Interviewer: The target is an EF-Tu/IF-2/RF-3 family GTPase from Gammaproteobacteria, possibly a single domain of it: PERVIDKPFLLPIEDVFSISGRGTVVTGRVERGIIKVGEEVEIVGIKETQKSTCTGVEMFRKLLDEGRAGENVGVLLRGIKREEIERGQVLAKPGTIKPHTKFESEVYI

The starting binder is a nanobody: QVQLQESGGGLVQPGGSLRLSCAASGSTFILLYMGWYRQVPGKERELVATINVNGRIKFADSARGRFTISRGNAKNTVYLQMNNLKPEDTAVYYCWSLESLFAKHDTWGQGTQVTVSS

Folding the sequences together gives this model.
Amino acid sequence: PERVIDKPFLLPIEDVFSISGRGTVVTGRVERGIIKVGEEVEIVGIKETQKSTCTGVEMFRKLLDEGRAGENVGVLLRGIKREEIERGQVLAKPGTIKPHTKFESEVYI
Amino acid sequence: QVQLQESGGGLVQPGGSLRLSCAASGSTFILLYMGWYRQVPGKERELVATINVNGRIKFADSARGRFTISRGNAKNTVYLQMNNLKPEDTAVYYCWSLESLFAKHDTWGQGTQVTVSS
Repeated sequence: PERVIDKPFLLPIEDVFSISGRGTVVTGRVERGIIKVGEEVEIVGIKETQKSTCTGVEMFRKLLDEGRAGENVGVLLRGIKREEIERGQVLAKPGTIKPHTKFESEVYI
Repeated sequence: QVQLQESGGGLVQPGGSLRLSCAASGSTFILLYMGWYRQVPGKERELVATINVNGRIKFADSARGRFTISRGNAKNTVYLQMNNLKPEDTAVYYCWSLESLFAKHDTWGQGTQVTVSS
């Protein structure tokens, strides 16, 4: 049995805003897995799946190298515009969520 | 609300140097990102350089090698040293900051004119 943190990264998107010239920020609670600065992610749901790269992670006013399951984080994404992302999509490890797959919440803590 | 005040712009000959300064007020936190953008009339505002709270820097290709960026975290200040200036560097330079990735928006200064003219 895998621990929640050992499962593929998944973050349901709660809020989105743009940063001119640096990309787009999404916020949410990491549901499972880990996101690390430098990793590629997919934005899945509602629209066609898109790829982006995580260039920053914040928790509690600190920039960290990663965000882990159970944490409320801000994630800075490179090369994607605000209007290409919406609340209700998820960030996920590439290749682990298909557009027609329902999200499943996992209880942890 | 975060407020940004630039200084240091002006007129300079090609090959010259300028140092831009920016101070932030209105926050009790160290701003996670600070930086500089510029805008030539009729064009979109473009990145010049940013520096995060941990000192990690991003440069536009046009600035790399000629410009340096630094910050003072305790006072939320950011500086842009511009060397070997060229006429194409002529623009309004804007201080920029993002307090946190949970902020709903970034913040801009009013801008300072840099003119490089022979």

Where do they meet?

Designer: Mostly on the target's strands. The nanobody's CDR3 covers target Ile19, Val25, Thr27, Glu58 and Gly74, while CDR1 and CDR2 gather around target Arg61, Leu63 and Arg22. The framework meets the target loop at Ser20 and Gly21. Numbering is sequential, with no antibody scheme. All structures and outcomes here are predicted rather than measured.

Interviewer: What does binder Ser100→Glu do?

Designer: Ser100, in CDR3, hydrogen-bonds to target Glu58. The mutation is predicted to destabilize the complex severely, and no reliable pose emerges. A longer, negative side chain probably crowds and repels that glutamate.

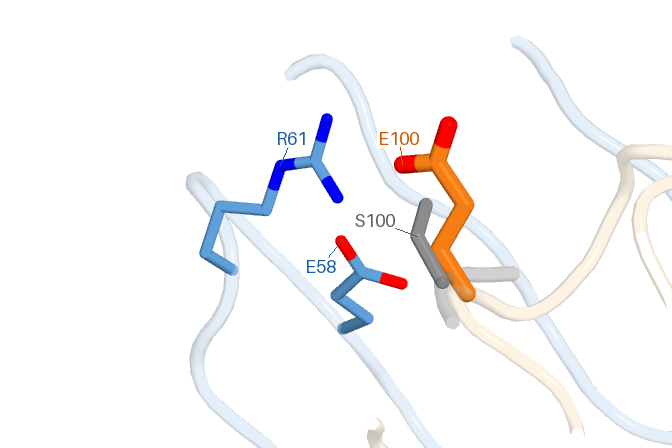
Ser100→Glu overlaid on the starting pose near target Glu58 and Arg61, with the old side chain gray, the new one orange and target residues blue. Throughout, dashed lines are the polar contacts of just the one model drawn; the text goes by what most predictions agree on, which may be fewer bonds.

Interviewer: And Asp106→Tyr?

Designer: This CDR3 aspartate hydrogen-bonds to the backbone of target Ser20. The mutant falls far behind in silico, with no dependable placement. The ring may be too bulky beside that loop.

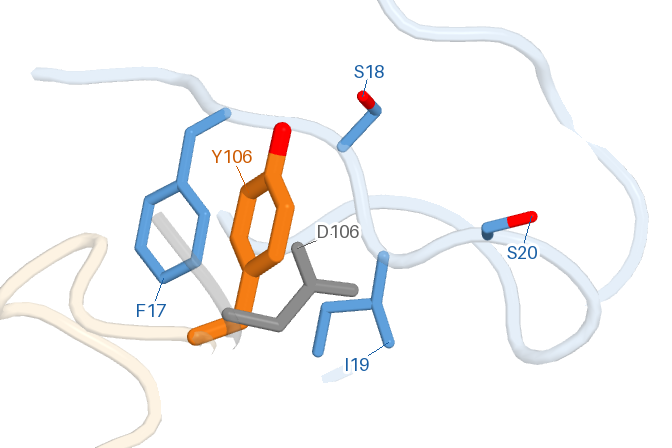
Asp106→Tyr overlaid on the starting pose, beside target Phe17 through Ser20.

Interviewer: What about Leu98→Pro?

Designer: Leu98, also in CDR3, rests against target Ile19. The calculation strongly disfavors proline and settles on no pose. Leucine's particular shape probably matters, and proline could also distort the backbone.

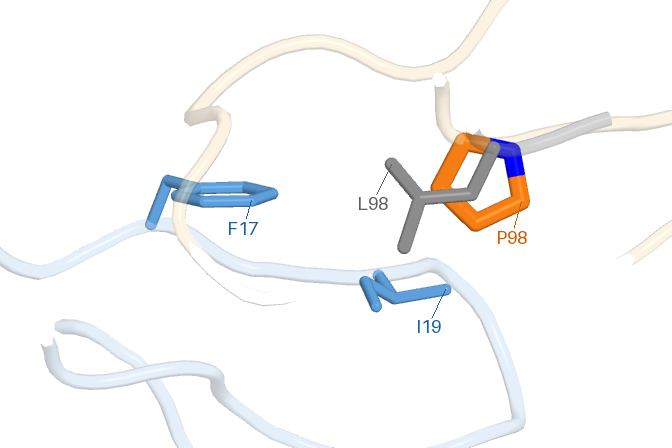
Leu98→Pro overlaid on the starting pose, with target Phe17 and Ile19.

Interviewer: Suppose Leu98→Phe comes with Asp106→Met?

Designer: The original residues touch target Ile19 and Ser20, respectively. Together the mutations are predicted to diminish binding sharply. There is no trustworthy structure, and neither can be blamed alone.

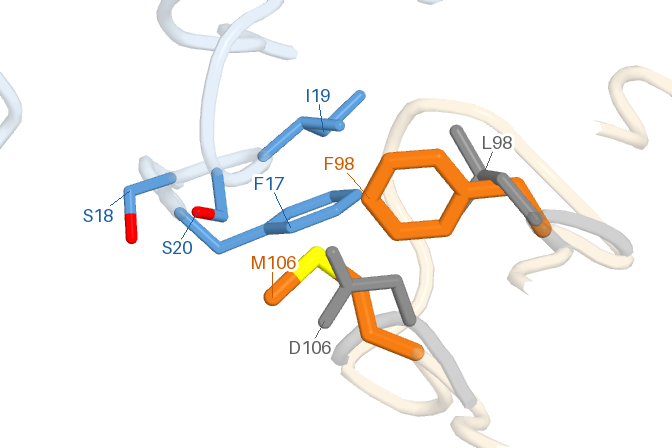
Leu98→Phe and Asp106→Met overlaid on the starting pose, along target Phe17 through Ser20.

Interviewer: What happens with Asn52→Asp?

Designer: Asn52, in CDR2, lies against target Leu63. The modelled interface improves, so this mutant replaces the start as the template, the design that mutations are built on and compared with. Asp52 still touches Leu63. Binder Lys58 gains a hydrogen bond to the backbone of target Gly21, while binder Asp106 and Trp108 lose their links to target Ser20, and binder Trp96 leaves target Arg22. These shifts don't clearly explain the gain.

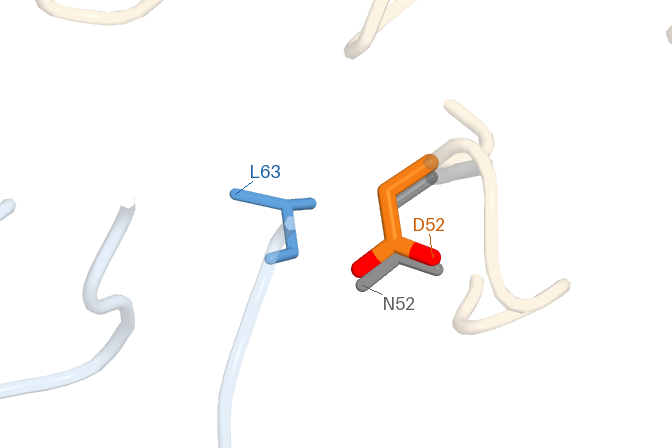
Asn52→Asp beside target Leu63.

Interviewer: How about Tyr33→Phe with Glu99→Tyr?

Designer: Tyr33, in CDR1, touches target Arg22 and Leu63, and CDR3's Glu99 forms a salt bridge with target Arg61. The pair underperforms badly in silico, leaving the pose uncertain. Losing the charge pair or the hydroxyl at 33 could be responsible.

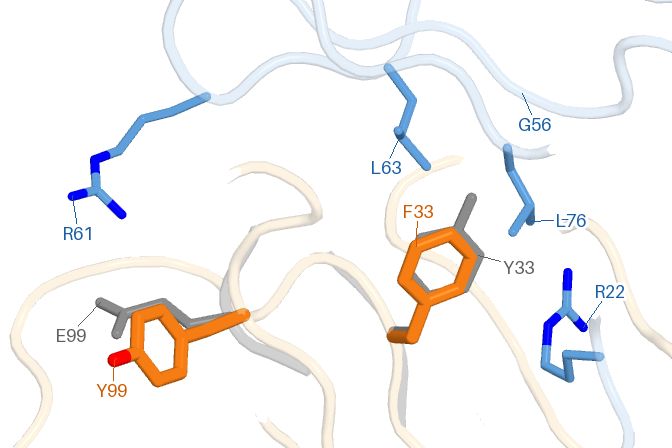
Tyr33→Phe and Glu99→Tyr overlaid on the template's pose, near target Arg22, Arg61 and Leu63.

Interviewer: And Leu98→Ile?

Designer: In this template, Leu98 contacts both Phe17 and Ile19 of the target. Isoleucine is predicted to destabilize the complex greatly and yields no convincing pose. It is just as hydrophobic but branches nearer the backbone, which suggests that shape is what counts.

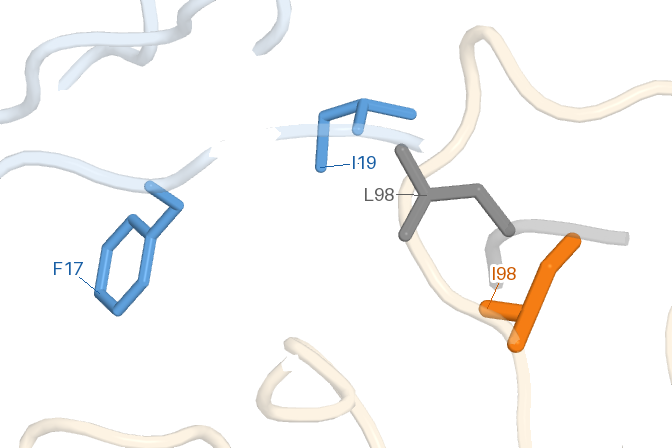
Leu98→Ile with target Phe17 and Ile19.

Interviewer: What comes of Phe29→Tyr plus Lys58→Asp?

Designer: CDR1's Phe29 leans on target Arg61. CDR2's Lys58 bonds to the backbone of target Gly21 and lies along Arg22. The calculation disfavors this mutant. Tyr29 keeps its contact, and Asp58 makes a salt bridge with Arg22 but no bond to Gly21. The new charge pair may not repay that loss, or the tyrosine may carry its own cost.

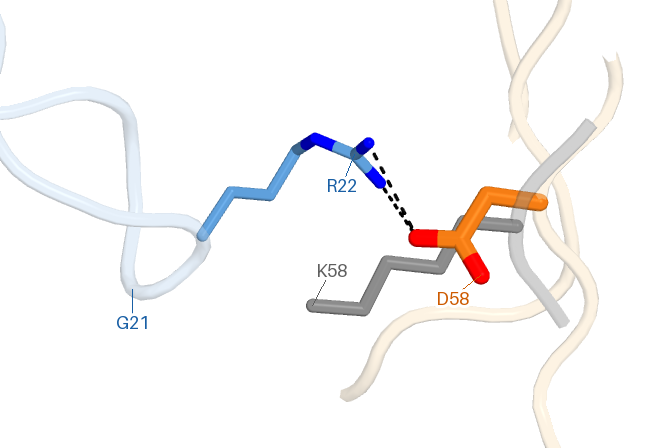
Lys58→Asp beside target Gly21 and Arg22.

Interviewer: What about Asn54→Arg?

Designer: Asn54, in CDR2, hydrogen-bonds to the backbone of target Leu63. The modelled interface deteriorates. Arg54 pairs with target Asp65, but binder Arg56 loses its own salt bridge there, and binder Leu101 slips off target Val75. The mutant seems to give up a backbone bond merely to exchange one bridge for another.

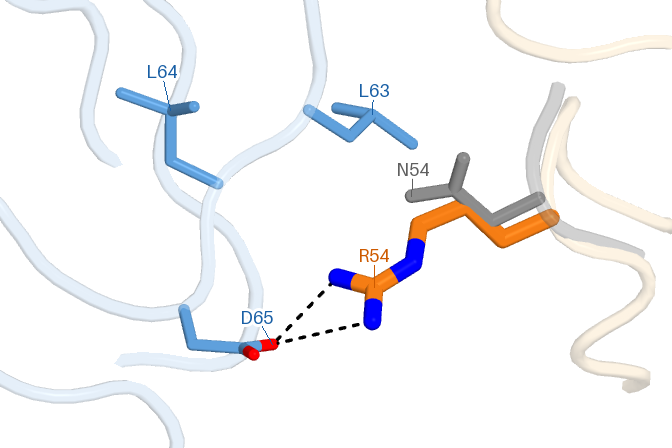
Asn54→Arg near target Leu63, Leu64 and Asp65.

Interviewer: And Tyr33→Val?

Designer: The tyrosine spans target Arg22 and Leu63. Valine is predicted to diminish binding drastically, and the nanobody finds no clear position. A short, branched side chain probably cannot fill the ring's space.

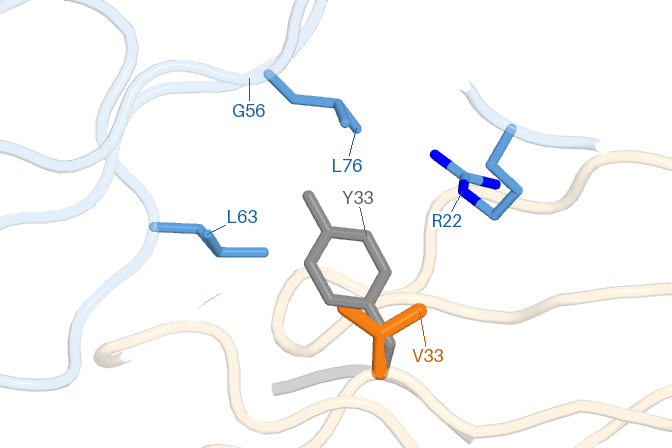
Tyr33→Val overlaid on the template's pose, with target Arg22, Gly56, Leu63 and Leu76.

Interviewer: How do Asp52→Leu and Phe102→Leu fare together?

Designer: Asp52 touches target Leu63, while CDR3's Phe102 covers target Thr27, Glu58 and Asn72 through Gly74. This mutant underperforms in silico. Leu52 stays on Leu63. Leu102 keeps Thr27 and Val73 and reaches target Met59, but drops the rest, and binder Asn54 loses its backbone bond. A flat ring may suit this strand surface better, though either mutation could contribute.

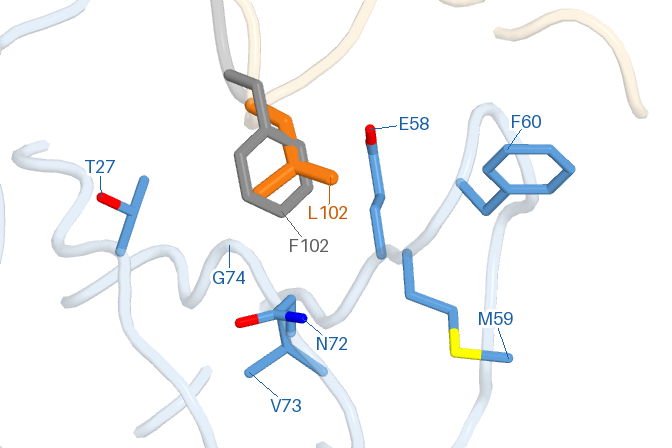
Phe102→Leu among target Thr27, Glu58, Met59 and Asn72 through Gly74.

Interviewer: What does Ser100→Thr do?

Designer: In this template the serine only grazes target Glu58 and Arg61. Threonine is heavily disfavored by the calculation, with no credible pose. Taken with the glutamate result, that suggests the position has room only for something very small.

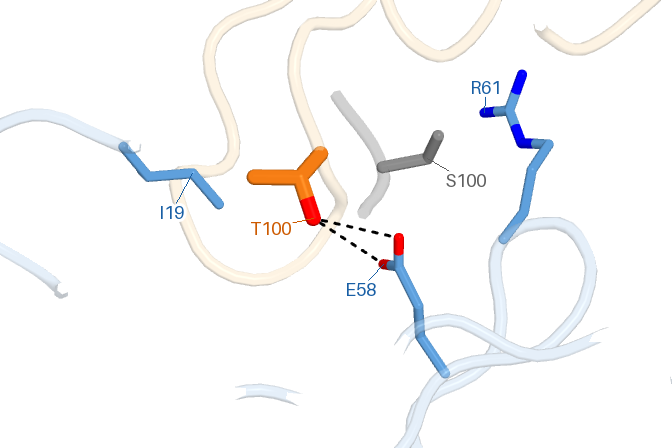
Ser100→Thr near target Ile19, Glu58 and Arg61.

Interviewer: And Leu32→Gly with Glu99→Asp?

Designer: CDR1's Leu32 nestles among target Glu58, Arg61 and Leu63, and Glu99 pairs with Arg61. The modelled interface deteriorates sharply. Asp99 keeps the salt bridge, whereas Gly32 makes no lasting contact. Lost leucine packing is a plausible cause, but the shorter acid may matter too.

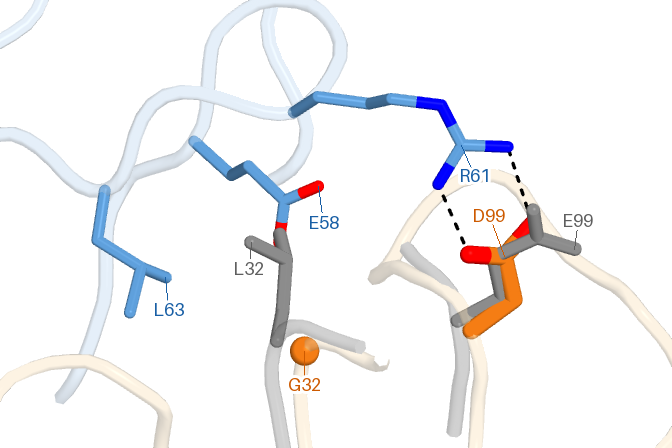
Leu32→Gly and Glu99→Asp with target Glu58, Arg61 and Leu63.

Interviewer: What about Phe29→Leu with Leu101→Ile?

Designer: Phe29 touches target Arg61. CDR3's Leu101 sits against target Val25, Glu58, Gly74 and Val75, its backbone hydrogen-bonded to Glu58. The combination is predicted to destabilize the complex substantially. Leu29 still meets Arg61, and Ile101 keeps the backbone bond while trading Val75 for target Ile19. Binder Lys58 loses its hydrogen bond, but others appear, so the contacts don't explain so large a drop.

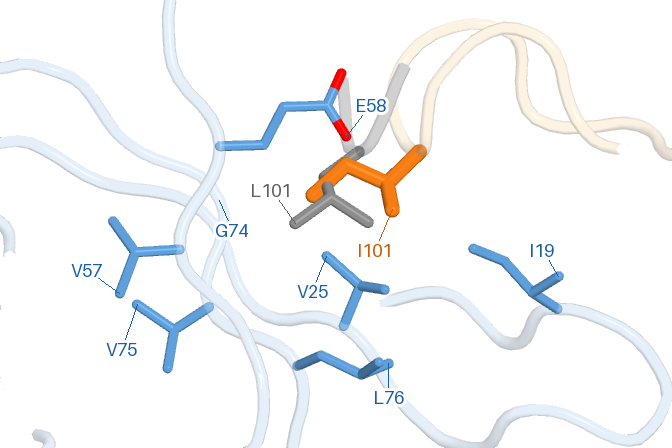
Leu101→Ile among target Ile19, Val25, Glu58, Gly74 and Val75.

Interviewer: And Leu32→Gly with Phe102→Met?

Designer: Both original residues touch target Glu58, with Leu32 toward Arg61 and Leu63, and Phe102 toward Thr27 and Gly74. The mutant underperforms severely in silico and cannot be placed reliably. Changing both probably removes too much packing.

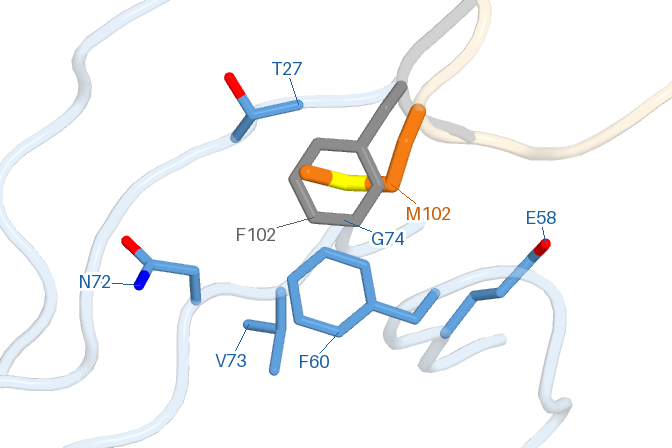
Phe102→Met near target Thr27, Glu58, Phe60 and Asn72 through Gly74.

Interviewer: What happens with Lys58→Trp and Leu101→Phe?

Designer: Lys58 contacts target Gly21 and Arg22, and Leu101 occupies the patch around target Val25 and Gly74. The pair is predicted to boost binding, and this mutant becomes the template. Trp58 lies against Arg22. Phe101 keeps the backbone bond to target Glu58 and reaches Leu63 and Leu76 in place of Val75. Binder Ser100 regains its bond to Glu58, while binder Arg56 loses its salt bridge. Phenylalanine may fill the hydrophobic patch better, and tryptophan may relieve repulsion from Arg22, but their shares can't be separated.

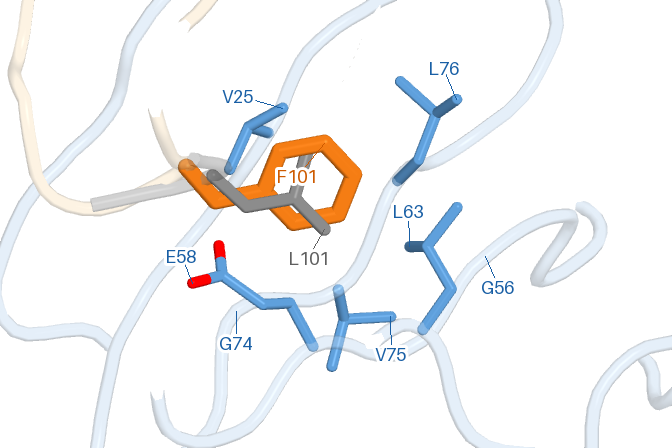
Leu101→Phe among target Val25, Glu58, Leu63, Gly74 and Leu76.

Interviewer: How about Asp52→Thr with Asp106→Glu?

Designer: Asp52 touches target Leu63, and Asp106 now rests on target Phe17. The calculation disfavors the change. Thr52 keeps its contact, and Glu106 reaches target Ile19 and hydrogen-bonds to Ser20, while framework Leu47 comes away from target Gly21. The added bonds apparently don't offset a cost from one or both mutations.

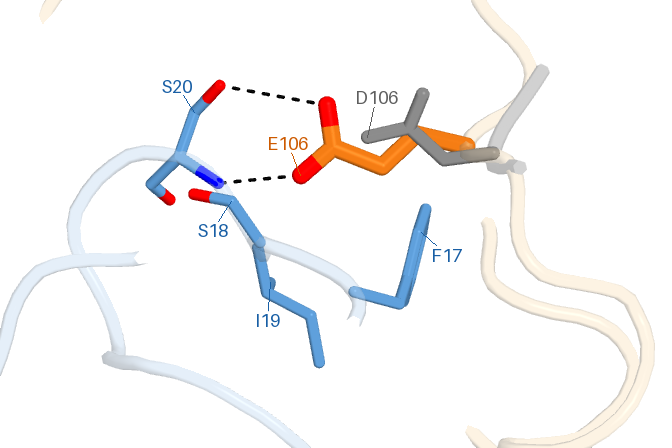
Asp106→Glu along target Phe17 through Ser20.

Interviewer: And Asn54→Tyr?

Designer: Asn54 still bonds to the backbone of target Leu63. Tyrosine is predicted to diminish binding. It keeps that bond and adds packing against Leu63, so the contacts offer no explanation. With arginine also disfavored, the position may prefer a compact residue.

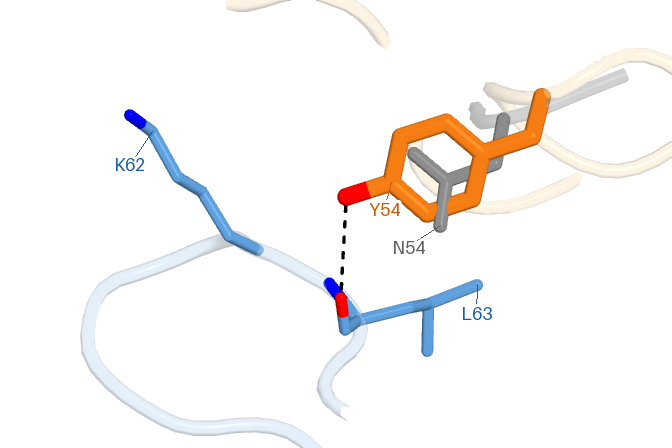
Asn54→Tyr beside target Lys62 and Leu63.

Interviewer: Which design comes out best overall?

Designer: The one carrying Asn52→Asp, Lys58→Trp and Leu101→Phe. It far outperforms the start in silico, although its interface is predicted with only moderate confidence.

Its sequence is: QVQLQESGGGLVQPGGSLRLSCAASGSTFILLYMGWYRQVPGKERELVATIDVNGRIWFADSARGRFTISRGNAKNTVYLQMNNLKPEDTAVYYCWSLESFFAKHDTWGQGTQVTVSS

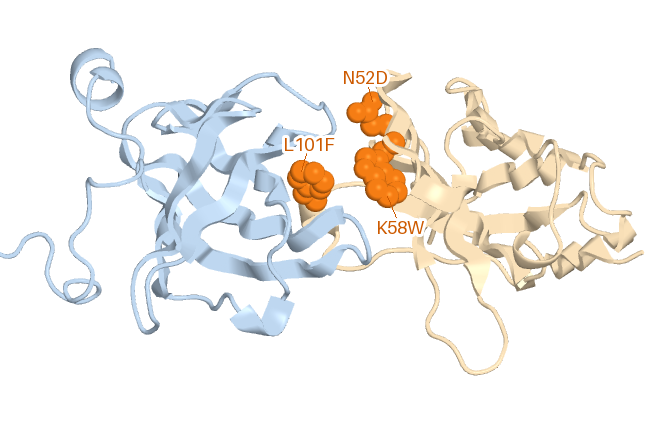
The final complex, with the target pale blue, the binder pale orange, and binder Asp52, Trp58 and Phe101 as orange spheres.

Interviewer: So what does this target want from a binder?

Designer: The predictions favor hydrophobic packing around target Glu58, held by a few polar contacts. In the best design, aromatic rings at binder 101 and 102 cover the strands around target Val25, Thr27 and Gly74, while a small serine at 100 bonds to Glu58. Binder Leu98 fits target Phe17 and Ile19, and binder Tyr33, Asp52 and a compact Asn54 surround target Leu63.

The predictions also favor binder Phe29, Leu32 and Glu99 around target Arg61, and Trp58 against target Arg22, though the evidence for these, as for 101 and 102, comes only from paired mutations. They argue against enlarging binder 100, 54 or 106, reshaping Leu98, or shrinking Tyr33. An extra salt bridge or hydrogen bond is not enough by itself to improve predicted binding.